# Nanobody variants against ferrous iron transport protein A

Target, ferrous iron transport protein A from Bifidobacterium: MSNQKFRSTPGRAPAGQTPDGKPLTVRDCPLHVDATITGIRLDPQHRFRMLELGLRVGTTIRVTQRSNAGGRVVARGPERIALDGQTAASILLNLK

Starting nanobody, numbered sequentially along the chain: EVQLVESGGGLVQAGGSLRLSCVASGIIIRTRIMAWYRQPPGNERDWVATIYGTVTAYADSVKGRFTVSRDNAKNTLYLQMNSLEPEDTATYYCWDQNTDIWGQGTLVTVSS

The predicted pose of the binder on its target:
Amino acid sequence: MSNQKFRSTPGRAPAGQTPDGKPLTVRDCPLHVDATITGIRLDPQHRFRMLELGLRVGTTIRVTQRSNAGGRVVARGPERIALDGQTAASILLNLK
Amino acid sequence: EVQLVESGGGLVQAGGSLRLSCVASGIIIRTRIMAWYRQPPGNERDWVATIYGTVTAYADSVKGRFTVSRDNAKNTLYLQMNSLEPEDTATYYCWDQNTDIWGQGTLVTVSS
């Protein structure tokens, strides 16, 4: 594992990373704050389902609710999309 | 045990200012997602402001008038409220998103 990925990156930037330098996800992001999807770390079938829901790299969303088991409700414009905890942990974000 | 204790509420005239404090124990707020919510009389609890690292966000109704900040040495979250209006009357709560712990609330009453 290369140390360069975590020592020299902007891991301290609050917009896209946690304080310990890990990528920020839908599961970890503050509620009610606009964020842009920067990555979707899901298998091809799940990634295709995200695309069908309009969730792709570059999409602006806002997490509006938490549910049990780490689930999240995201707002994309007027639409509300419920994501299970595993899916929420796999969608990477930058805060706006 | 995590505890959040709000203070600084009171009666203030419209156009006035107040600063609310939320002292945290049992967590270190520097790295936490922390927020202020408010509950107007007879209404649901509404989001007011969030702070996470250097990122802040505000409800549209308070943008430009309220500022969330923190003092990491005192482990204290602040809400500076300026240009207060009667519709800002509410019980204000601080909240730690990770633990889902709320403070007891502090009442702000804004009179005309």

All structures and binding outcomes described here are computed predictions, not measurements.

1. Consider W95->P in the binder's CDR3. Relative to the starting design, which is the first baseline, predicted affinity is sharply lowered. W95 rests against L31 in a target loop, whereas the proline variant cannot be placed reliably on the target. Proline removes a broad hydrophobic surface and restricts the backbone, and either effect could account for the loss.

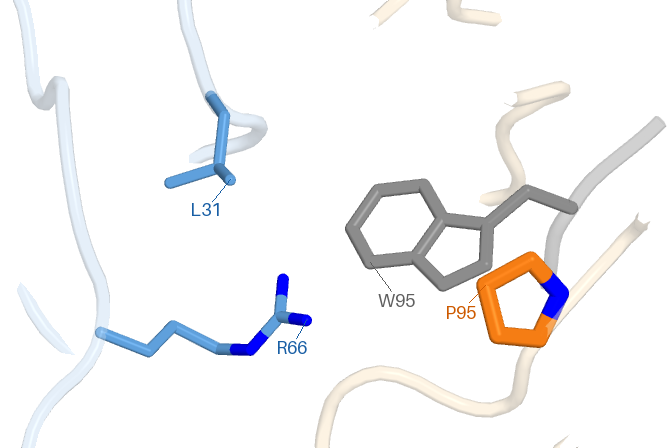
W95->P near target L31 and R66, with the old side chain in gray, the new one in orange and target residues in blue. In every panel, a dashed line is a polar contact in that particular model; the text follows the consensus of the predictions, so the two can differ.

2. I33->Y in CDR1 likely disfavors complex formation, and strongly. The binder's I33 lies against target P30, a nonpolar pairing of compact side chains. With tyrosine, no dependable binding mode emerges, which suggests that the larger ring does not fit here.

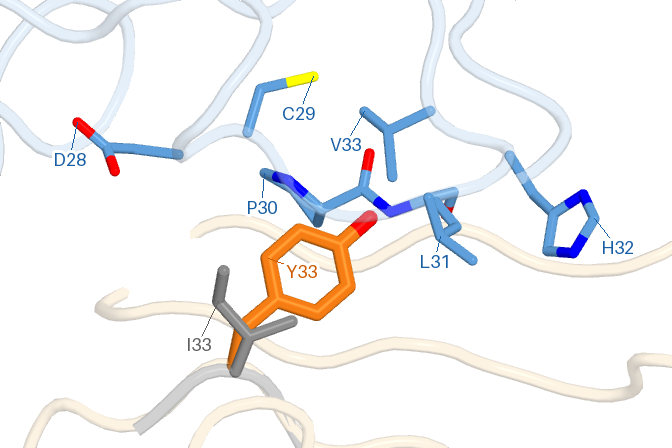
I33->Y laid onto the baseline pose, near target residues D28 to V33.

3. For I33->V/T50->S/T54->E, the predicted binding outlook is strongly negative. In the baseline, binder I33 meets target P30, while in CDR2 T50 meets target V33 and T54 grazes P14. The variant's position on the target is uncertain. Two of the changes trim carbon from nonpolar contacts and the third adds a charge, but their effects cannot be separated.

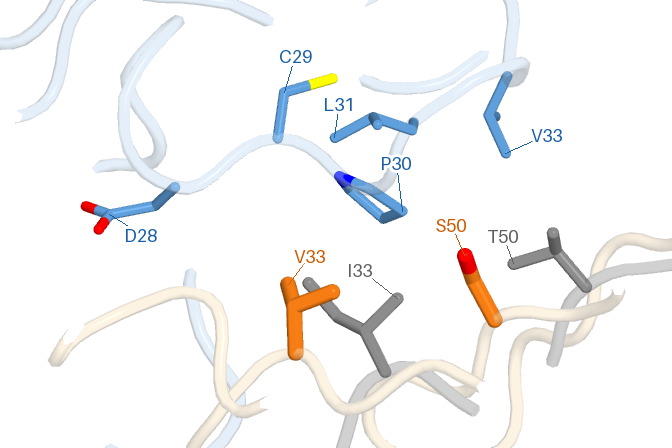
I33->V and T50->S, with target residues including P30 and V33.

4. I33->E/T50->R/T54->R/D100->E is predicted to render the binder far less potent. The changes alter the contacts with target P30, V33 and P14, along with the salt bridge from CDR3 residue D100 to target R66, and no credible complex results. Placing charges against nonpolar P30 and V33 is a plausible cause, although the longer acid at position 100 may also contribute.

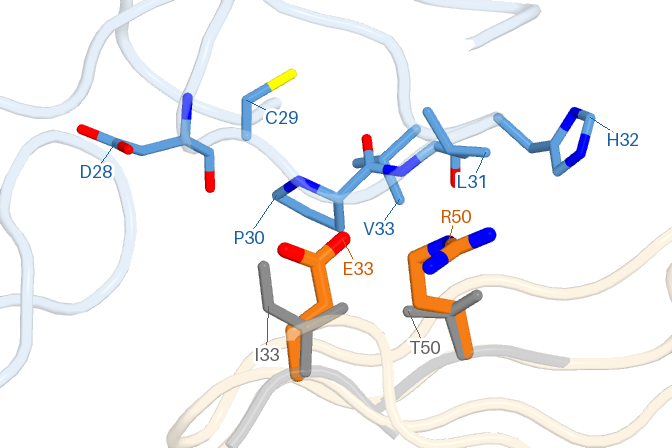
T50->R and I33->E laid onto the baseline pose, near target residues D28 to V33.

5. Turning to G53->L in CDR2, the change is predicted to help binding greatly. Glycine has no lasting contact with the target, and leucine only brushes target P14 and Q17. So little contact hardly explains the size of the gain. Replacing a flexible glycine may steady the loop, and neighboring Y52 now hydrogen-bonds to the backbone of target Q17. This variant becomes the baseline.

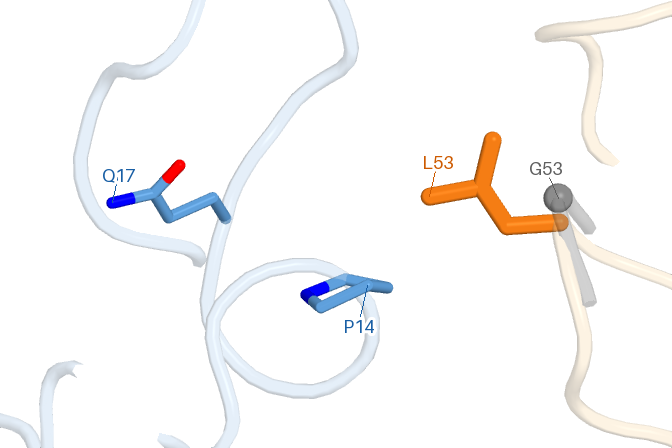
G53->L beside target P14 and Q17.

6. In simple terms, T31->D/Y52->W/V55->F/A57->S is expected to make the binder stick less tightly. In CDR1, D31 keeps the threonine's contact with target P19. In CDR2, W52 retains target P19, P30 and L95 and adds T18 and L24, but gives up the hydrogen bond to Q17. F55 extends from target L95 to A15 and K96, and S57 sits closer against target V33 and bonds to the H32 backbone. Framework residue Y37 loses its hydrogen bond to H32. The added contacts evidently do not offset the costs, which may include an acid beside nonpolar P19.

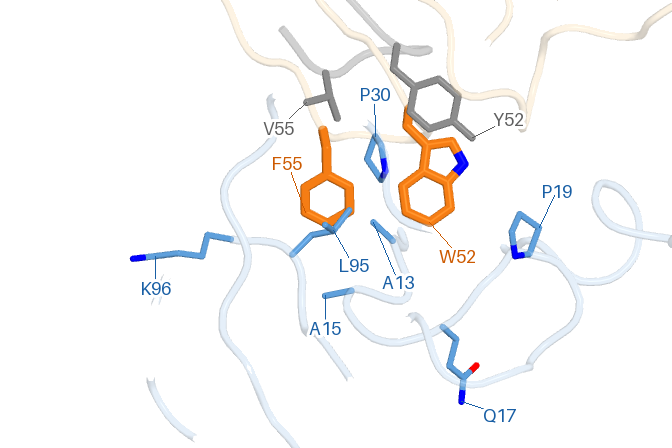
Y52->W and V55->F, with target residues including A15, Q17, P19, P30 and L95.

7. Consider Q97->S in CDR3. Predicted affinity falls far below the baseline. Q97 hydrogen-bonds to the backbone of target C29 and L31, lies against P30, and uses its own backbone to bond to target R66. The serine variant has no well-defined bound position. Serine is polar too, but is probably too short to reach the target backbone as the glutamine amide does.

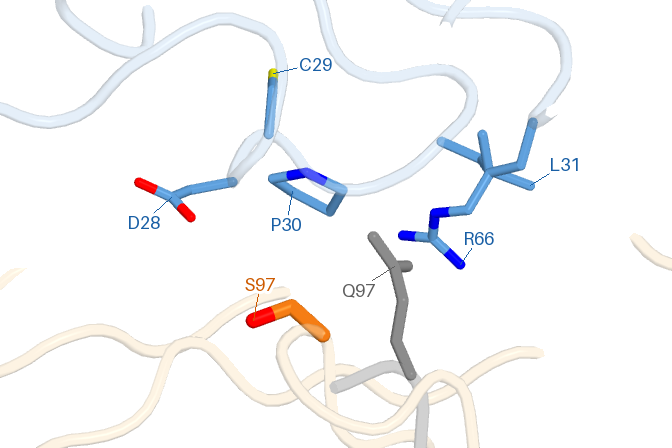
Q97->S with target D28, C29, P30, L31 and R66.

8. T50->M/Y52->S/Q97->F likely disfavors complex formation by a wide margin. No trustworthy arrangement of the two chains is found. Methionine adds length where threonine meets target V33, serine removes the ring that spans target P19, P30 and L95, and phenylalanine cannot make the glutamine's side-chain hydrogen bonds. Given variant 7, the loss of Q97 might suffice.

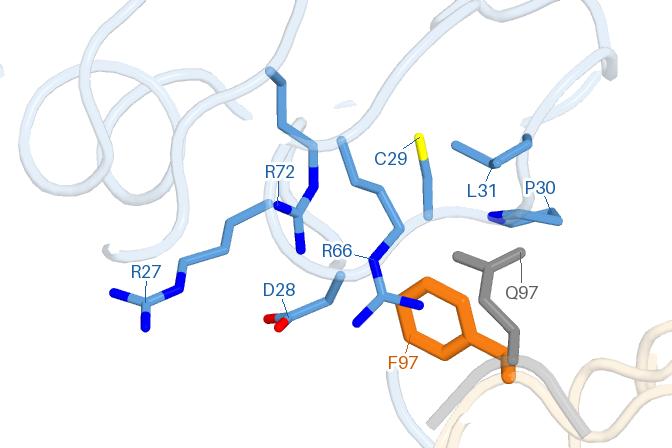
Q97->F laid onto the baseline pose, near target residues including C29, P30, L31 and R66.

9. The predicted outlook for T31->M/I33->Y/Q97->L is strongly negative. The original residues contact target P19, P30 and the C29 to L31 stretch, and the variant's placement is unresolved. It repeats the tyrosine of variant 2 and replaces the Q97 amide with a group of similar size that cannot hydrogen-bond. Either could dominate, so little is learned about M31.

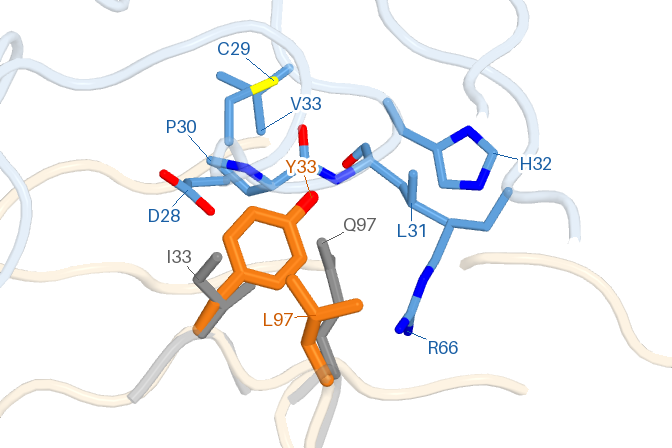
I33->Y and Q97->L laid onto the baseline pose, near target residues including P30, L31 and R66.

10. I33->P/Y52->W/L53->V/A57->R renders the binder much less potent in the prediction. Binder I33 and Y52 both meet target P30 in the baseline, while L53 skims P14 and Q17 and A57 skims target V33. The variant does not settle into a reliable complex. Because W52 allows a defined complex in variant 6, suspicion falls more on the other changes, such as a backbone-restricting proline or a long, charged arginine beside target V33.

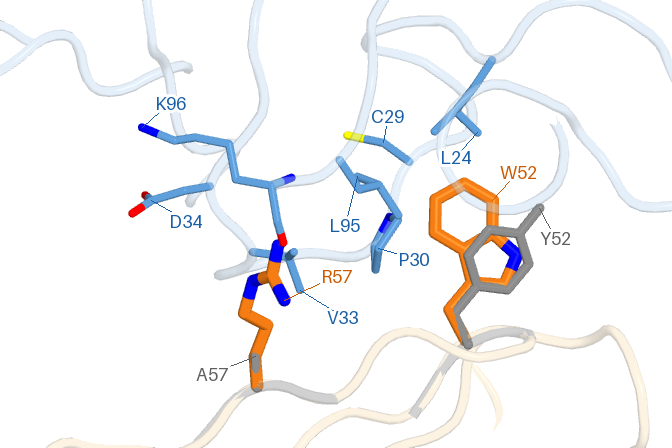
Y52->W and A57->R laid onto the baseline pose, near target residues including P30, V33 and L95.

11. As for I28->T/T31->N/I33->V, all in CDR1, the set is predicted to hurt binding. Position 28 has no persistent target contact before or after. N31 still meets target P19 and the binder's V33 still meets P30, but Q97 no longer lies against P30. A smaller side chain at position 33 may loosen the fit around that proline, although no change is tested alone.

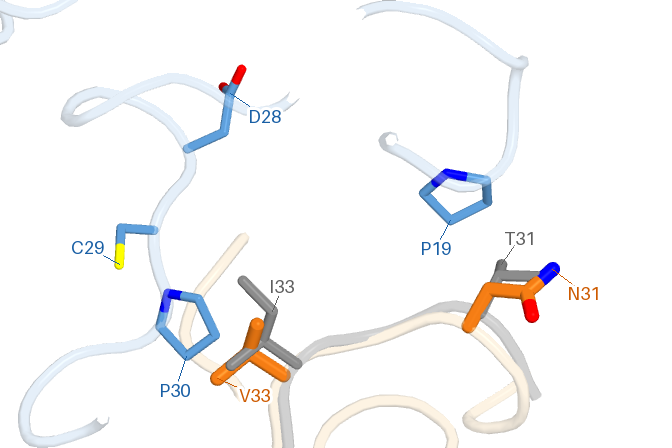
I33->V and T31->N, with target P19, D28, C29 and P30.

12. Put simply, T31->I is expected to leave the binder sticking about as tightly as before. Threonine and isoleucine are both branched near the backbone, and both contact target P19. The hydroxyl therefore seems dispensable, and the extra nonpolar surface brings no clear gain. The change is not kept.

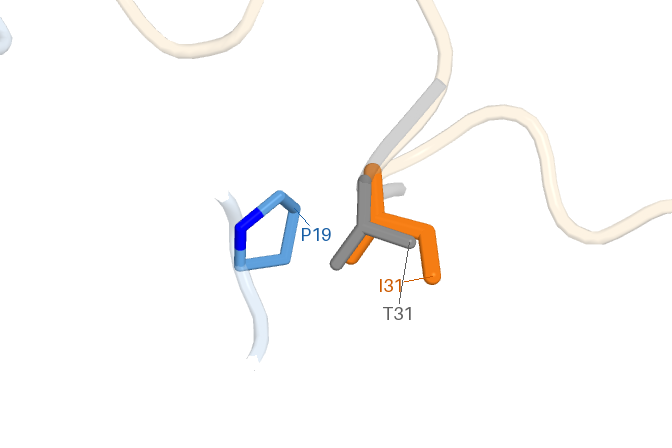
T31->I beside target P19.

13. Consider Y52->A/Q97->Y/N98->M. Computed affinity is greatly lowered, and the binder has no convincing position on the target. Alanine removes the Y52 ring and its hydrogen bond to target Q17, while tyrosine puts a bulky ring where Q97 bonds to the target backbone. N98 in CDR3 has no stable contact to lose, so the other two changes are the likelier causes.

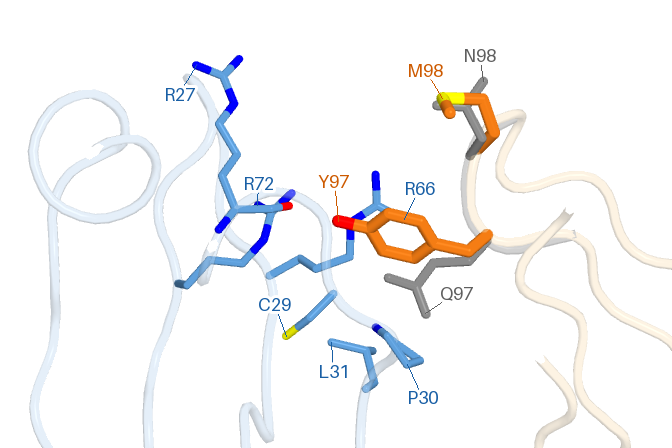
Q97->Y and N98->M laid onto the baseline pose, near target residues including C29, L31, R66 and R72.

14. T31->P/T50->D/Q97->H likely disfavors complex formation heavily. The changes affect contacts with target P19, V33 and the C29 to L31 stretch, and the bound geometry becomes uncertain. Histidine can hydrogen-bond, but its rigid ring probably cannot reproduce the reach of glutamine. Proline in CDR1 and an acid facing target V33 are further possible costs.

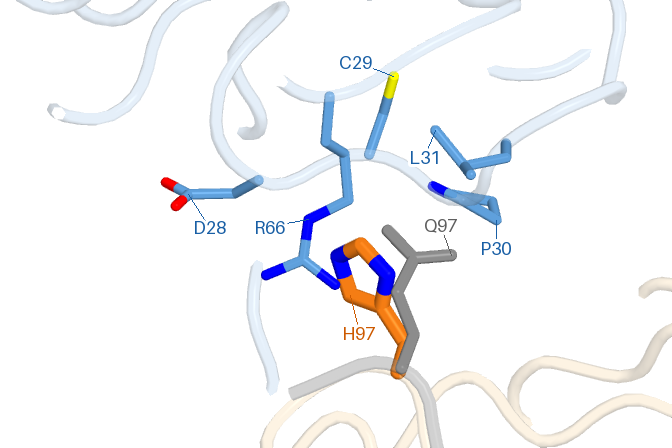
Q97->H laid onto the baseline pose, near target D28, C29, P30, L31 and R66.

15. For T54->R, the predicted binding outlook is roughly neutral. Threonine only grazes target P14, whereas arginine lies along target R12, bringing two positive charges together. Binder Y37 also loses its hydrogen bond to target H32. The new contact and these costs may roughly cancel, and the baseline is retained.

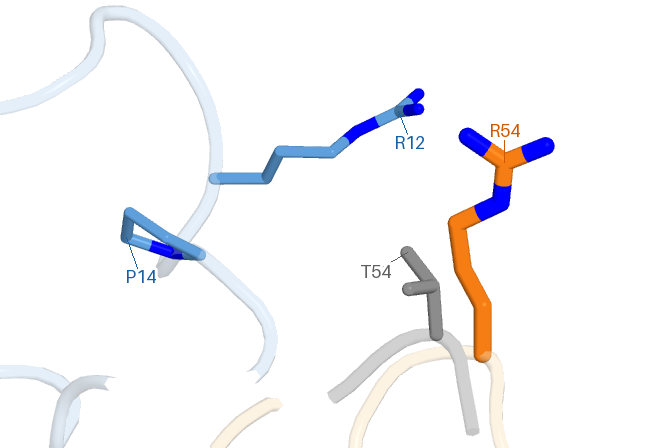
T54->R with target R12 and P14.

16. Y52->F is predicted to render the binder less potent. The ring keeps its contacts with target P19, P30 and L95, but the hydrogen bond to the Q17 backbone is gone. Since only the hydroxyl is removed, that bond appears to contribute in this baseline. The tryptophan in variant 6 lacks it as well.

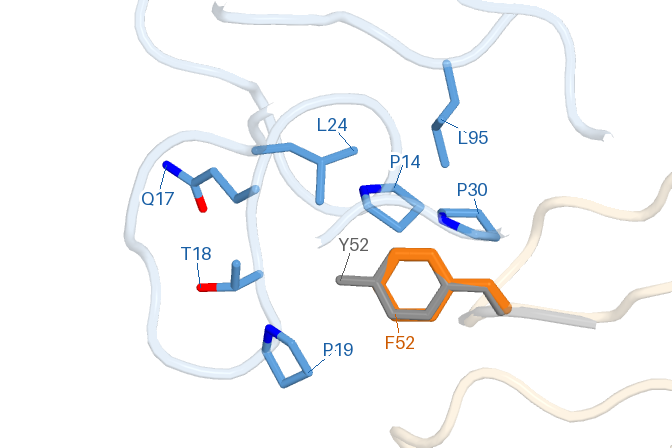
Y52->F with target residues including Q17, P19, P30 and L95.

17. Turning to T31->I/T54->R/V55->F, the combination is predicted to help binding. I31 keeps the contact with target P19. R54 now hydrogen-bonds to the backbone of target A13, rather than lying beside R12 as in variant 15. F55 reaches target A15 and K96 in addition to the L95 that valine meets, while Y37 loses its bond to H32. The first two changes are neutral singly, which points to the broader F55 ring or to cooperation among the three. F55 is not tested alone, however, and also occurs in the weaker variant 6. This variant becomes the baseline.

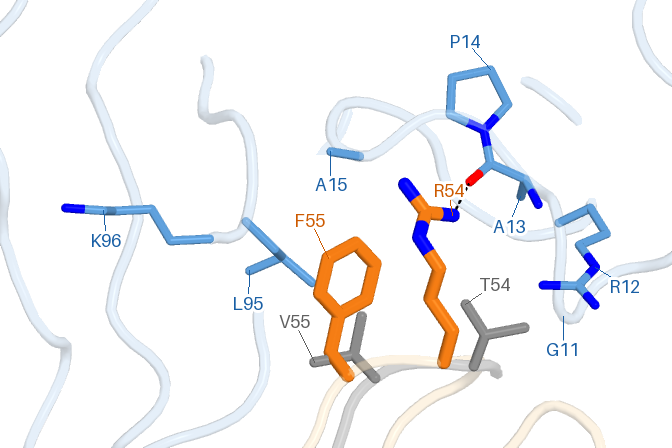
V55->F and T54->R, with target residues including A13, A15, L95 and K96.

18. In simple terms, I28->D/R32->N/M34->L/T56->I is expected to make the binder stick more tightly. None of these CDR1 and CDR2 positions holds a sustained target contact before or after, and the backbone of Q97 loses its hydrogen bond to target R66. The contacts do not explain the gain, which may reflect loop shape or a less positive overall charge. All four changes are carried forward.

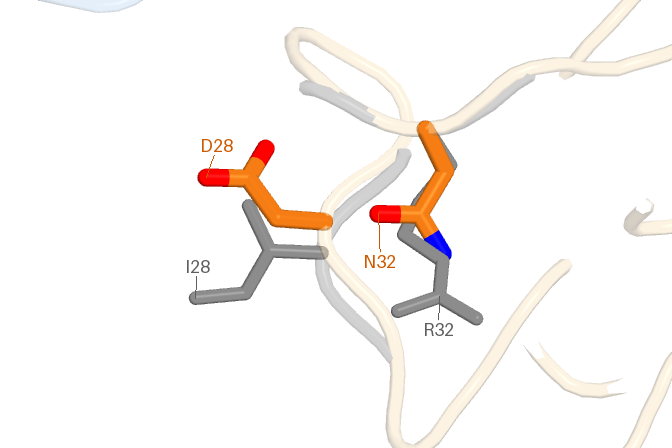
I28->D and R32->N, with no target residue close enough to be drawn.

19. Consider I29->V/I31->R/F55->Y. Predicted affinity is neither clearly raised nor lowered. Binder position 29 remains out of regular contact. R31 preserves the isoleucine's contacts with target P10 and P19 and adds a salt bridge to D20, and binder L53 also gains contact with both prolines. Y55 keeps target L95 and K96 but loses A15. These gains and losses may offset one another, and the baseline stands.

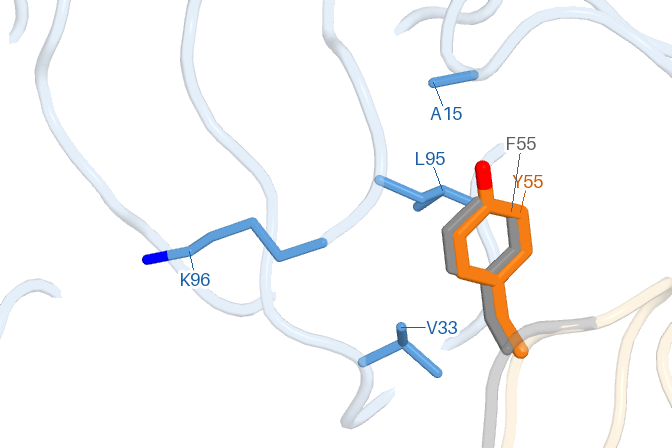
F55->Y with target A15, V33, L95 and K96.

The best design overall is variant 18, which is predicted to bind far better than the starting nanobody and has a confidently modelled interface. It carries I28->D/T31->I/R32->N/M34->L/G53->L/T54->R/V55->F/T56->I.

Final sequence: EVQLVESGGGLVQAGGSLRLSCVASGIDIRINILAWYRQPPGNERDWVATIYLRFIAYADSVKGRFTVSRDNAKNTLYLQMNSLEPEDTATYYCWDQNTDIWGQGTLVTVSS

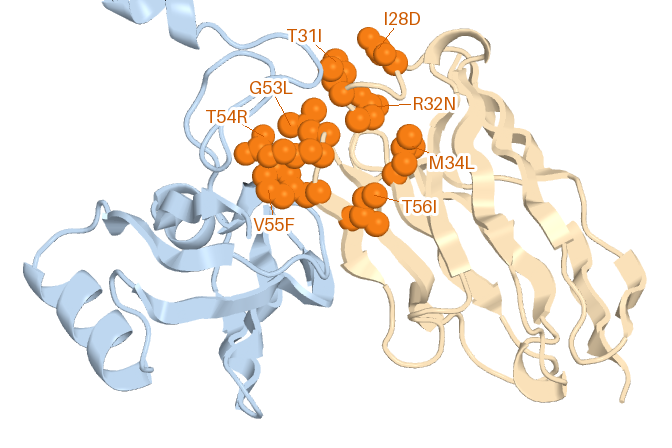
The final complex, with the target in pale blue, the binder in pale orange and side chains that differ from the start as orange spheres.

The predictions favor a binder that grips the target loop from C29 to V33. Binder Q97 supplies an amide for the backbone of C29 and L31, W95 a large aromatic surface for L31 and R66, and I33 a compact hydrophobic side chain for P30. Framework W47 covers target H32, the small T50 and A57 meet target V33, and D100 provides an acid for R66.

Around this core, the predictions favor tyrosine at binder position 52, against target P30 and L95, although its bond to Q17 is not evident in the final model. Leucine in place of glycine at position 53 gives the only large predicted gain. As part of a combination, F55 over target A15, L95 and K96 and R54 at the A13 backbone are also favored. Binder position 31, facing target P19, accepts threonine or isoleucine, and arginine in one combination.

The predictions argue against replacing Q97, placing proline at position 95, placing tyrosine at position 33 or removing the Y52 hydroxyl. Charges facing target P30 or V33, and any change to T50, also look unfavorable, though that evidence comes only from combined changes. Added contacts alone are a poor guide to predicted affinity, and positions that do not touch the target can still matter.